Scientist: What is the starting design, and how does it sit on its target? I have a 74-residue minibinder against the histone-lysine N-methyltransferase SETMAR from Plakobranchidae, possibly just one domain of it.

Target: MATPIKEWSKLEVRAVVRFLFSKETKPSKIHKQIAETYGEGAMSRSRVYQWCTWFGEGRTSLGDEPKSGRPKTSTNEENTTRVDELIRCDRRMKIREIALKLEIPKSTVHEIVHDTLGYRKVSARWVPNM

Starting binder: SNHSPVERLSPRRIRSHQIHVAAPRKGLRGYRRQLRRALRAGSSRARIADIRQMIRLWSAAFRRISLWLRRNAQ

Computed backbone of the complex, before any changes:
Amino acid sequence: MATPIKEWSKLEVRAVVRFLFSKETKPSKIHKQIAETYGEGAMSRSRVYQWCTWFGEGRTSLGDEPKSGRPKTSTNEENTTRVDELIRCDRRMKIREIALKLEIPKSTVHEIVHDTLGYRKVSARWVPNM
Amino acid sequence: SNHSPVERLSPRRIRSHQIHVAAPRKGLRGYRRQLRRALRAGSSRARIADIRQMIRLWSAAFRRISLWLRRNAQ
């Protein structure tokens, strides 16, 4: 009776997943809703969980993978500003936390913090915990 | 929890999930608000473009989901 949506694109389905994830919908419920509306073929359960993991790690892109090592200058500038603002507001934020909050990869945050902005880690080097 | 993984116990529960997925107006309003904030703050072109992309893609999803709901409500 309920016919799934047949004219979907991968980007559209991923945008719906990202939206539901941003509303803190559990991945199992996200997959259920995608399967009910777009059909099982639109995105497998494992792929939904994978996209949720990627969004939780700070990924913002909906494409498959960023190609080449030449990022756009304006994108780097925005991310640099956003990272700097977070650090100025909370100097104890870890790379992982910044990446999650800004939805960008940890490696990108690491490069911004250390190479572009020239910050030193403030608190994470309390050696006795090692 | 009453039942196994297929939770198809009630048509109202199914409609509630479908309506939640198909009620993206709040989501679009949220992204549009985010766009306005980013423009006021002088955010980078990359951030503005990302927000605009989300508005575009979610609007397309909303239209298709709305049509799908109408077909299944008949």

Colleague: The structures and binding effects I describe are all computed, not measured at the bench. The binder lays its second helix across the target. Its M54 meets target A15 and L62, L57 meets L11 and A15, W58 covers V16 and F19, and A61 sits against E12. Binder R64 forms a salt bridge with E12 and a hydrogen bond to the backbone of E7. Farther along, binder W68 and N72 reach the target's N-terminal stretch, with W68 also touching E36 and T37.

Scientist: Taking that as the parent sequence, how does the A61->Y variant compare in affinity?

Colleague: It is predicted to fall short. The small alanine in helix 2 rests against target E12, whereas the tyrosine variant cannot be placed reliably on the target. I infer that there is too little room for an aromatic ring.

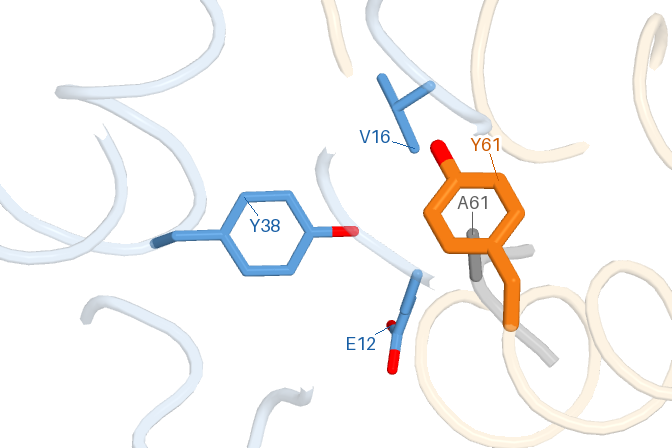
A61->Y with target E12, V16 and Y38; close-ups show the old side chain in gray, the new one in orange and target residues in blue. These views use one predicted model apiece and draw its polar contacts as dashes; only those that persist from model to model count as bonds in the text.

Scientist: Weaker or stronger: the binder with G27->I?

Colleague: Neither, by the prediction. The glycine in helix 1 only grazes target F19. Isoleucine gives that ring a proper hydrophobic partner and the binder shifts, but there is no clear net benefit, so glycine stays.

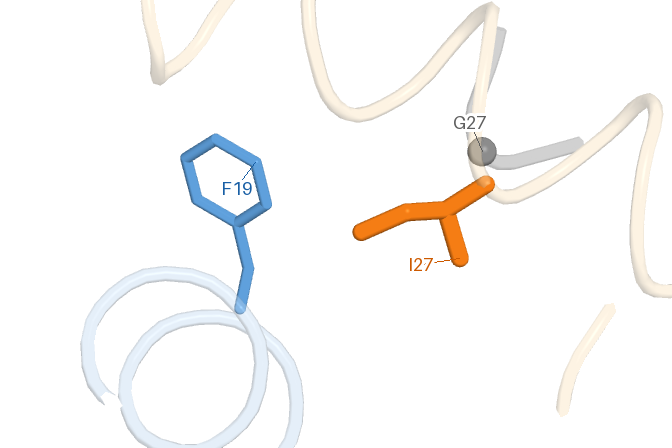
G27->I beside target F19, with the old binder laid onto the new pose.

Scientist: Would the D50->L variant outcompete the parent sequence for the target?

Colleague: No, it is expected to lose. Binder D50, in helix 2, has no consistent target contact at this stage, yet leucine leaves the binding arrangement uncertain. The contacts don't explain the loss, though the negative charge may matter.

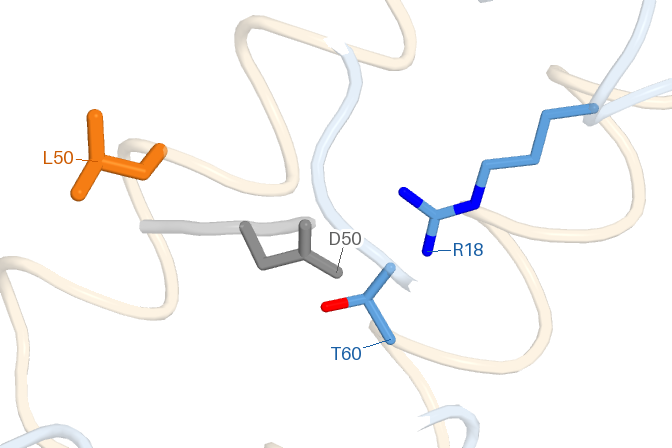
D50->L with target R18 and T60, the variant superposed on the earlier design's pose.

Scientist: I would like to know how H20->L/W58->L compares with the parent sequence.

Colleague: It outperforms it by a wide predicted margin and becomes the new parent sequence. In helix 1, H20 only brushes target Q33, while the new leucine lies against the target's F19 and its own L20. In helix 2, L58 keeps tryptophan's contacts with target V16 and F19 and adds A15. The binder shifts, bringing its F62 onto F19 and its R13 into a salt bridge with target E36. Two leucines plausibly fit this hydrophobic patch better than a polar ring and a bulky one, but neither replacement can take the credit alone.

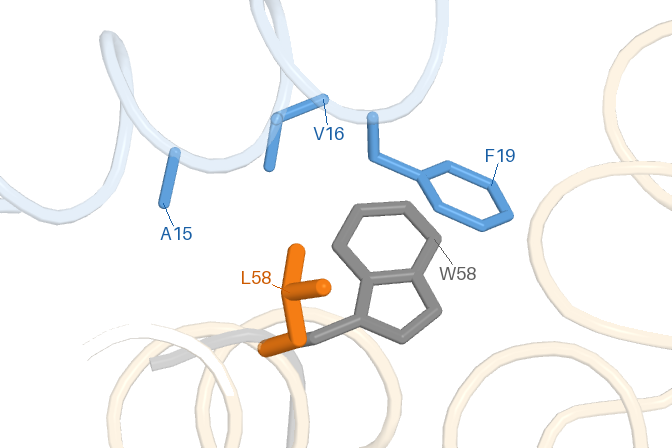
W58->L with target A15, V16 and F19.

Scientist: Is binding weaker or stronger with W68->Q?

Colleague: Neither; the computed affinity is about the same. Near the end of helix 2, tryptophan hydrogen-bonds to the backbone of target T3 and touches I5, E36 and T37. Glutamine holds none of these. As the binder shifts, it also loses the R13 salt bridge and the F62 contact, but its S16 hydrogen-bonds to target E36 and its H17 meets T37. Those gains may offset the losses. W68 stays.

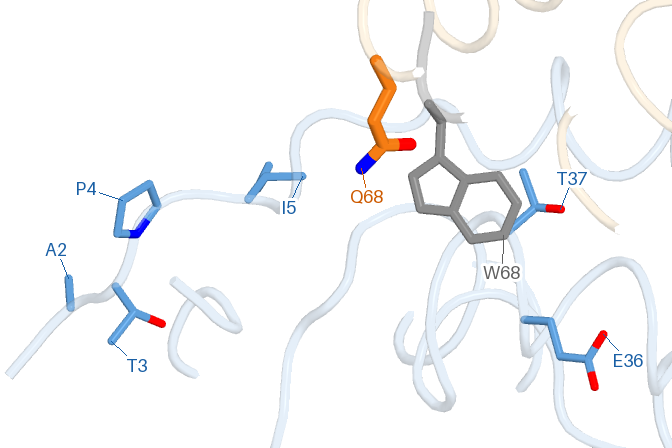
W68->Q with target A2, T3, P4, I5, E36 and T37.

Scientist: Would I65->H outcompete the parent sequence?

Colleague: Yes, plausibly it would: the predicted gain is large, and it is carried forward. The isoleucine in helix 2 touches target T37. Histidine keeps that contact, reaches Y38 and hydrogen-bonds to it, which suggests that a ring with polar nitrogens suits the tyrosine. The binder also shifts. Its R12 and S16 engage target E36 in place of R13, its H17 meets T37, and its F62 leaves F19.

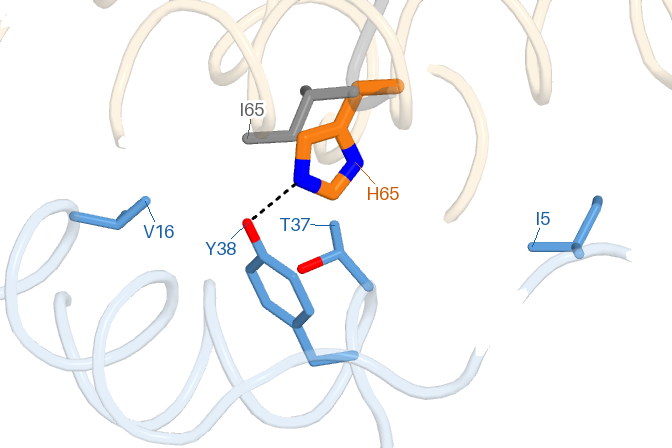
I65->H with target I5, V16, T37 and Y38.

Scientist: How does the affinity of M54->K compare?

Colleague: It falls far short of the parent sequence in the prediction. Methionine in helix 2 lies against target A15 and R18. With lysine, the binder adopts a different pose and the side chain meets target L11 instead. A positive charge is probably unwelcome on a nonpolar surface next to an arginine.

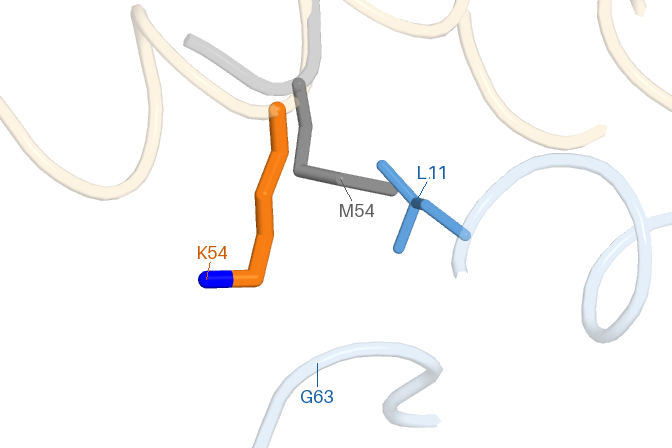
M54->K with target L11 and G63, the old binder overlaid on the new pose.

Scientist: Weaker or stronger with A61->R?

Colleague: Much weaker, as modelled. Alanine's contact with target E12 gives way to a complex with no dependable arrangement. One might expect arginine to pair with that glutamate, but tyrosine also loses here, so limited space is the likelier explanation.

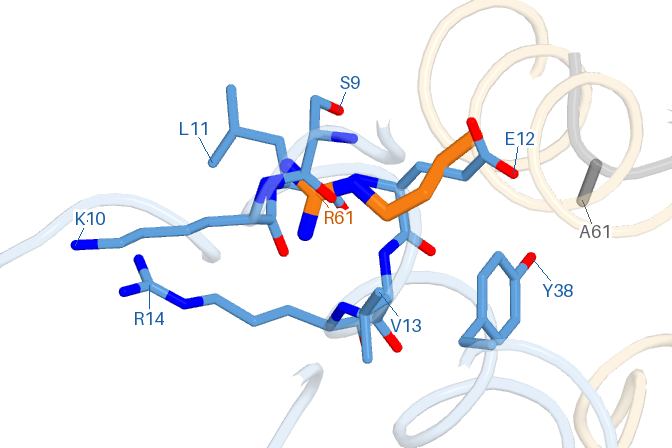
A61->R with target S9, K10, L11, E12, V13, R14 and Y38, the variant placed on the earlier design's pose.

Scientist: Would S1->A/R64->E win the target from the parent sequence?

Colleague: No, it is predicted to lose. Binder position 1, at the tip of the chain, makes no lasting contact either way. R64 in helix 2 forms a salt bridge with target E12, touches Y38 and, in this pose, hydrogen-bonds to the backbone of K6. Glutamate trades all that for a contact with I5, and new contacts from binder R13, H65 and W68 to the target's N-terminal stretch do not compensate. Charge reversal near E12 is the likely cause, although the pair doesn't isolate it.

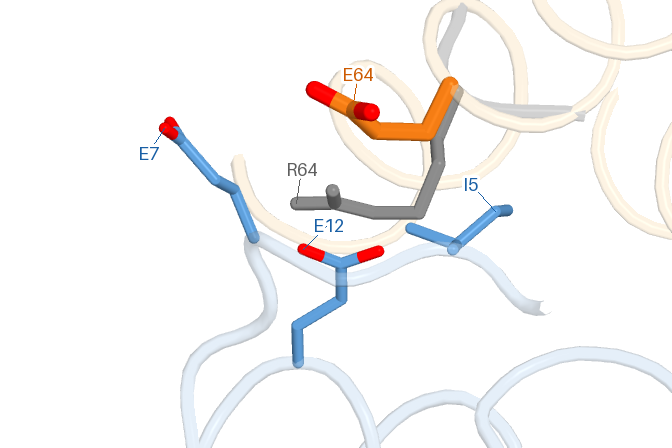
R64->E with target I5, E7 and E12, the old binder superposed on the new pose.

Scientist: Where does H65->F stand against the parent sequence?

Colleague: Its computed affinity is lower. Phenylalanine still meets target T37 and Y38 and adds I5 and V16, but it cannot make the hydrogen bond to Y38. The pose shifts too, with binder H17 leaving T37 to replace R12 and S16 at target E36. Since both isoleucine and phenylalanine trail histidine, I infer that the polar interaction is worth more here than extra hydrophobic contact.

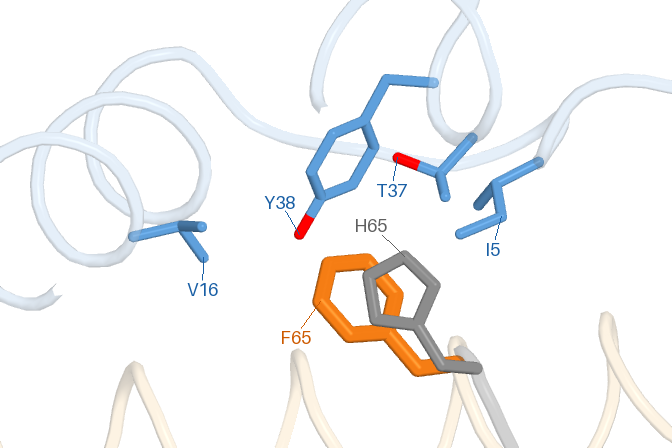
H65->F with target I5, V16, T37 and Y38, the old binder laid onto the new pose.

Scientist: Does R71->M make binding weaker or stronger?

Colleague: Neither, as predicted. Arginine at the end of helix 2 only skims target T3, and methionine finds no regular partner. A backbone hydrogen bond appears from binder S16 to target Q33 without a clear benefit, so the parent sequence stands.

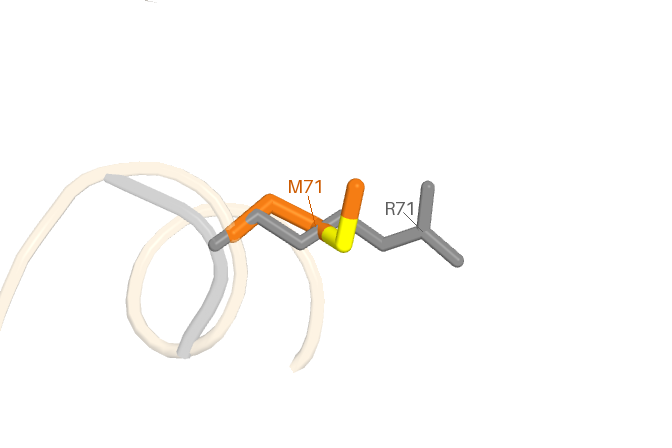
R71->M with the old binder overlaid on the new pose and no target residue near enough to draw.

Scientist: Would R25->A outcompete the parent sequence?

Colleague: Plausibly not; they look evenly matched in the prediction. Neither side chain at this helix 1 position holds on to the target, which may be why it matters little. Binder S16 and L20 pick up contacts with target Q33, but the replacement is not kept.

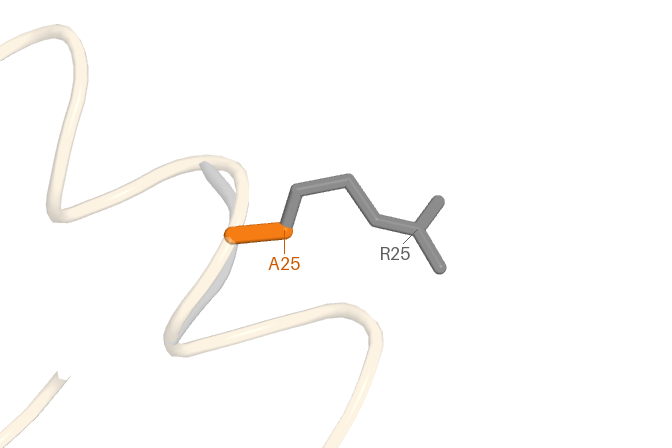
R25->A with the old binder superposed on the new pose and no target residue within drawing range.

Scientist: How does P24->L compare in its affinity for the target?

Colleague: It is predicted to outperform the parent sequence and takes its place. Proline in helix 1 hardly reaches target F19, whereas leucine settles against the ring. Binder S16 and L20 gain contacts with target Q33 as I19 loses its own, and S16 also rests against E36. Better coverage of F19 may explain the gain, and removing a proline may also steady the helix.

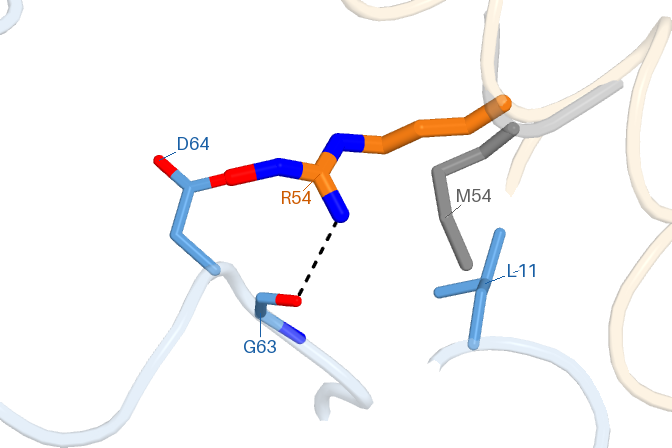
M54->R with target L11, G63 and D64, the old binder laid onto the new pose.

Scientist: Weaker or stronger: M54->R, against the parent sequence as it stands before P24->L?

Colleague: Far weaker, by the prediction. Like lysine, arginine gives up methionine's contacts with target A15 and R18 for one with L11. The binder shifts, losing its D50 salt bridge to R18, its L57 contact with E12 and its I19 contact with Q33. Both basic replacements point to a need for a nonpolar side chain here, so methionine stays and P24->L goes forward.

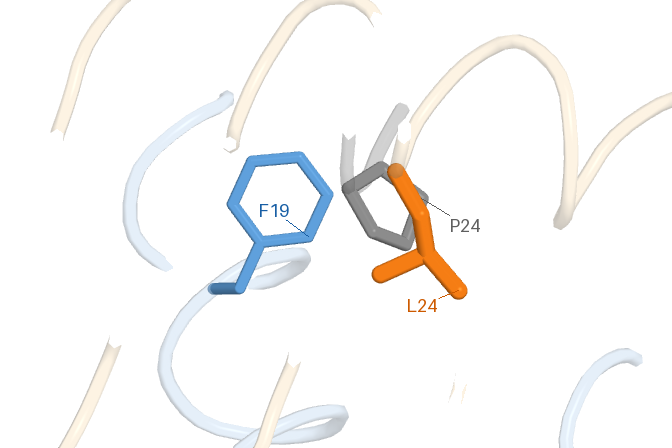
P24->L beside target F19.

Scientist: Would I19->T outcompete the parent sequence that carries L24?

Colleague: Plausibly not; their modelled affinities are about equal. Isoleucine and threonine at this helix 1 position both merely graze target Q33, so the spot seems peripheral. Binder R64 loses its packing against target E7 at no clear cost, and I19 stays.

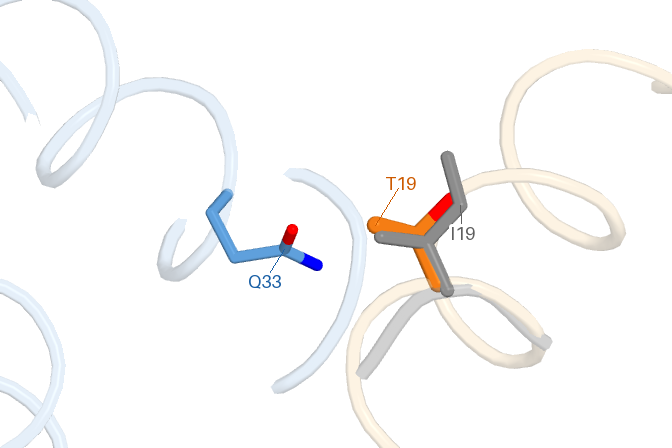
I19->T beside target Q33, with the old binder overlaid on the new pose.

Scientist: How does D50->P/L58->K compare with the parent sequence?

Colleague: It is predicted to fall far short. Binder D50 forms a salt bridge with target R18, and L58 covers A15, V16 and F19, but the variant has no trustworthy placement. Proline removes the charge and could distort helix 2, while lysine puts a charge into a hydrophobic patch. Either or both could be responsible.

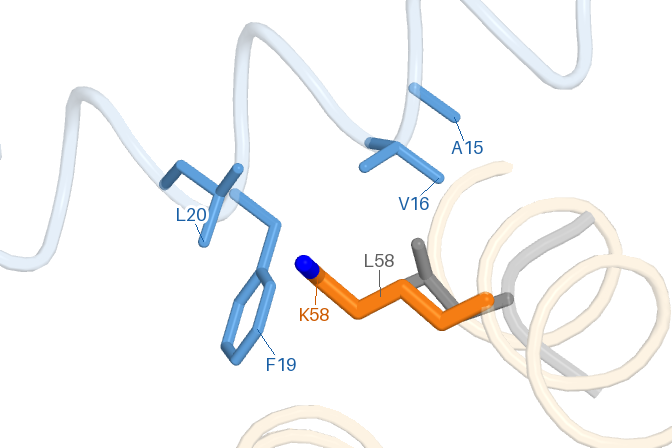
L58->K with target A15, V16, F19 and L20, the variant laid onto the earlier design's pose.

Scientist: Which design ranks highest overall?

Colleague: The one carrying H20->L/P24->L/W58->L/I65->H. It is predicted to bind far better than the start, and its interface is modelled with confidence.

Final binder: SNHSPVERLSPRRIRSHQILVAALRKGLRGYRRQLRRALRAGSSRARIADIRQMIRLLSAAFRRHSLWLRRNAQ

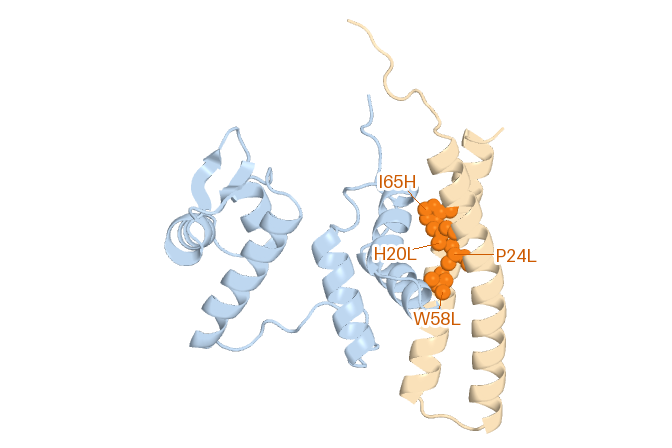
The whole final complex, with the target in pale blue, the binder in pale orange and side chains that differ from the start as orange spheres.

Scientist: What does this target want from a binder?

Colleague: The predictions favor a hydrophobic center with matched polar edges. In helix 2, binder M54, L57 and L58 cover the target's L11, A15, V16 and F19, while position 61 stays small against E12. From helix 1, A23, L24 and Y31 gather around target F19, and binder L20 now lies against Q33 and T37.

At the edges, they favor an acidic binder residue at 50 for target R18, a basic one at 64 for E12, and histidine at 65 to hydrogen-bond with Y38. Binder R12, S16 and H17 add polar contacts around target E36 and T37. Binder positions 19, 25, 27, 68 and 71 tolerate the replacements tried, with no clear gain.

The predictions argue against bulk at 61, positive charge at 54, leucine at 50 and a purely hydrophobic side chain at 65. Less directly, because the evidence comes from paired replacements, they also disfavor proline at 50, lysine at 58 and glutamate at 64.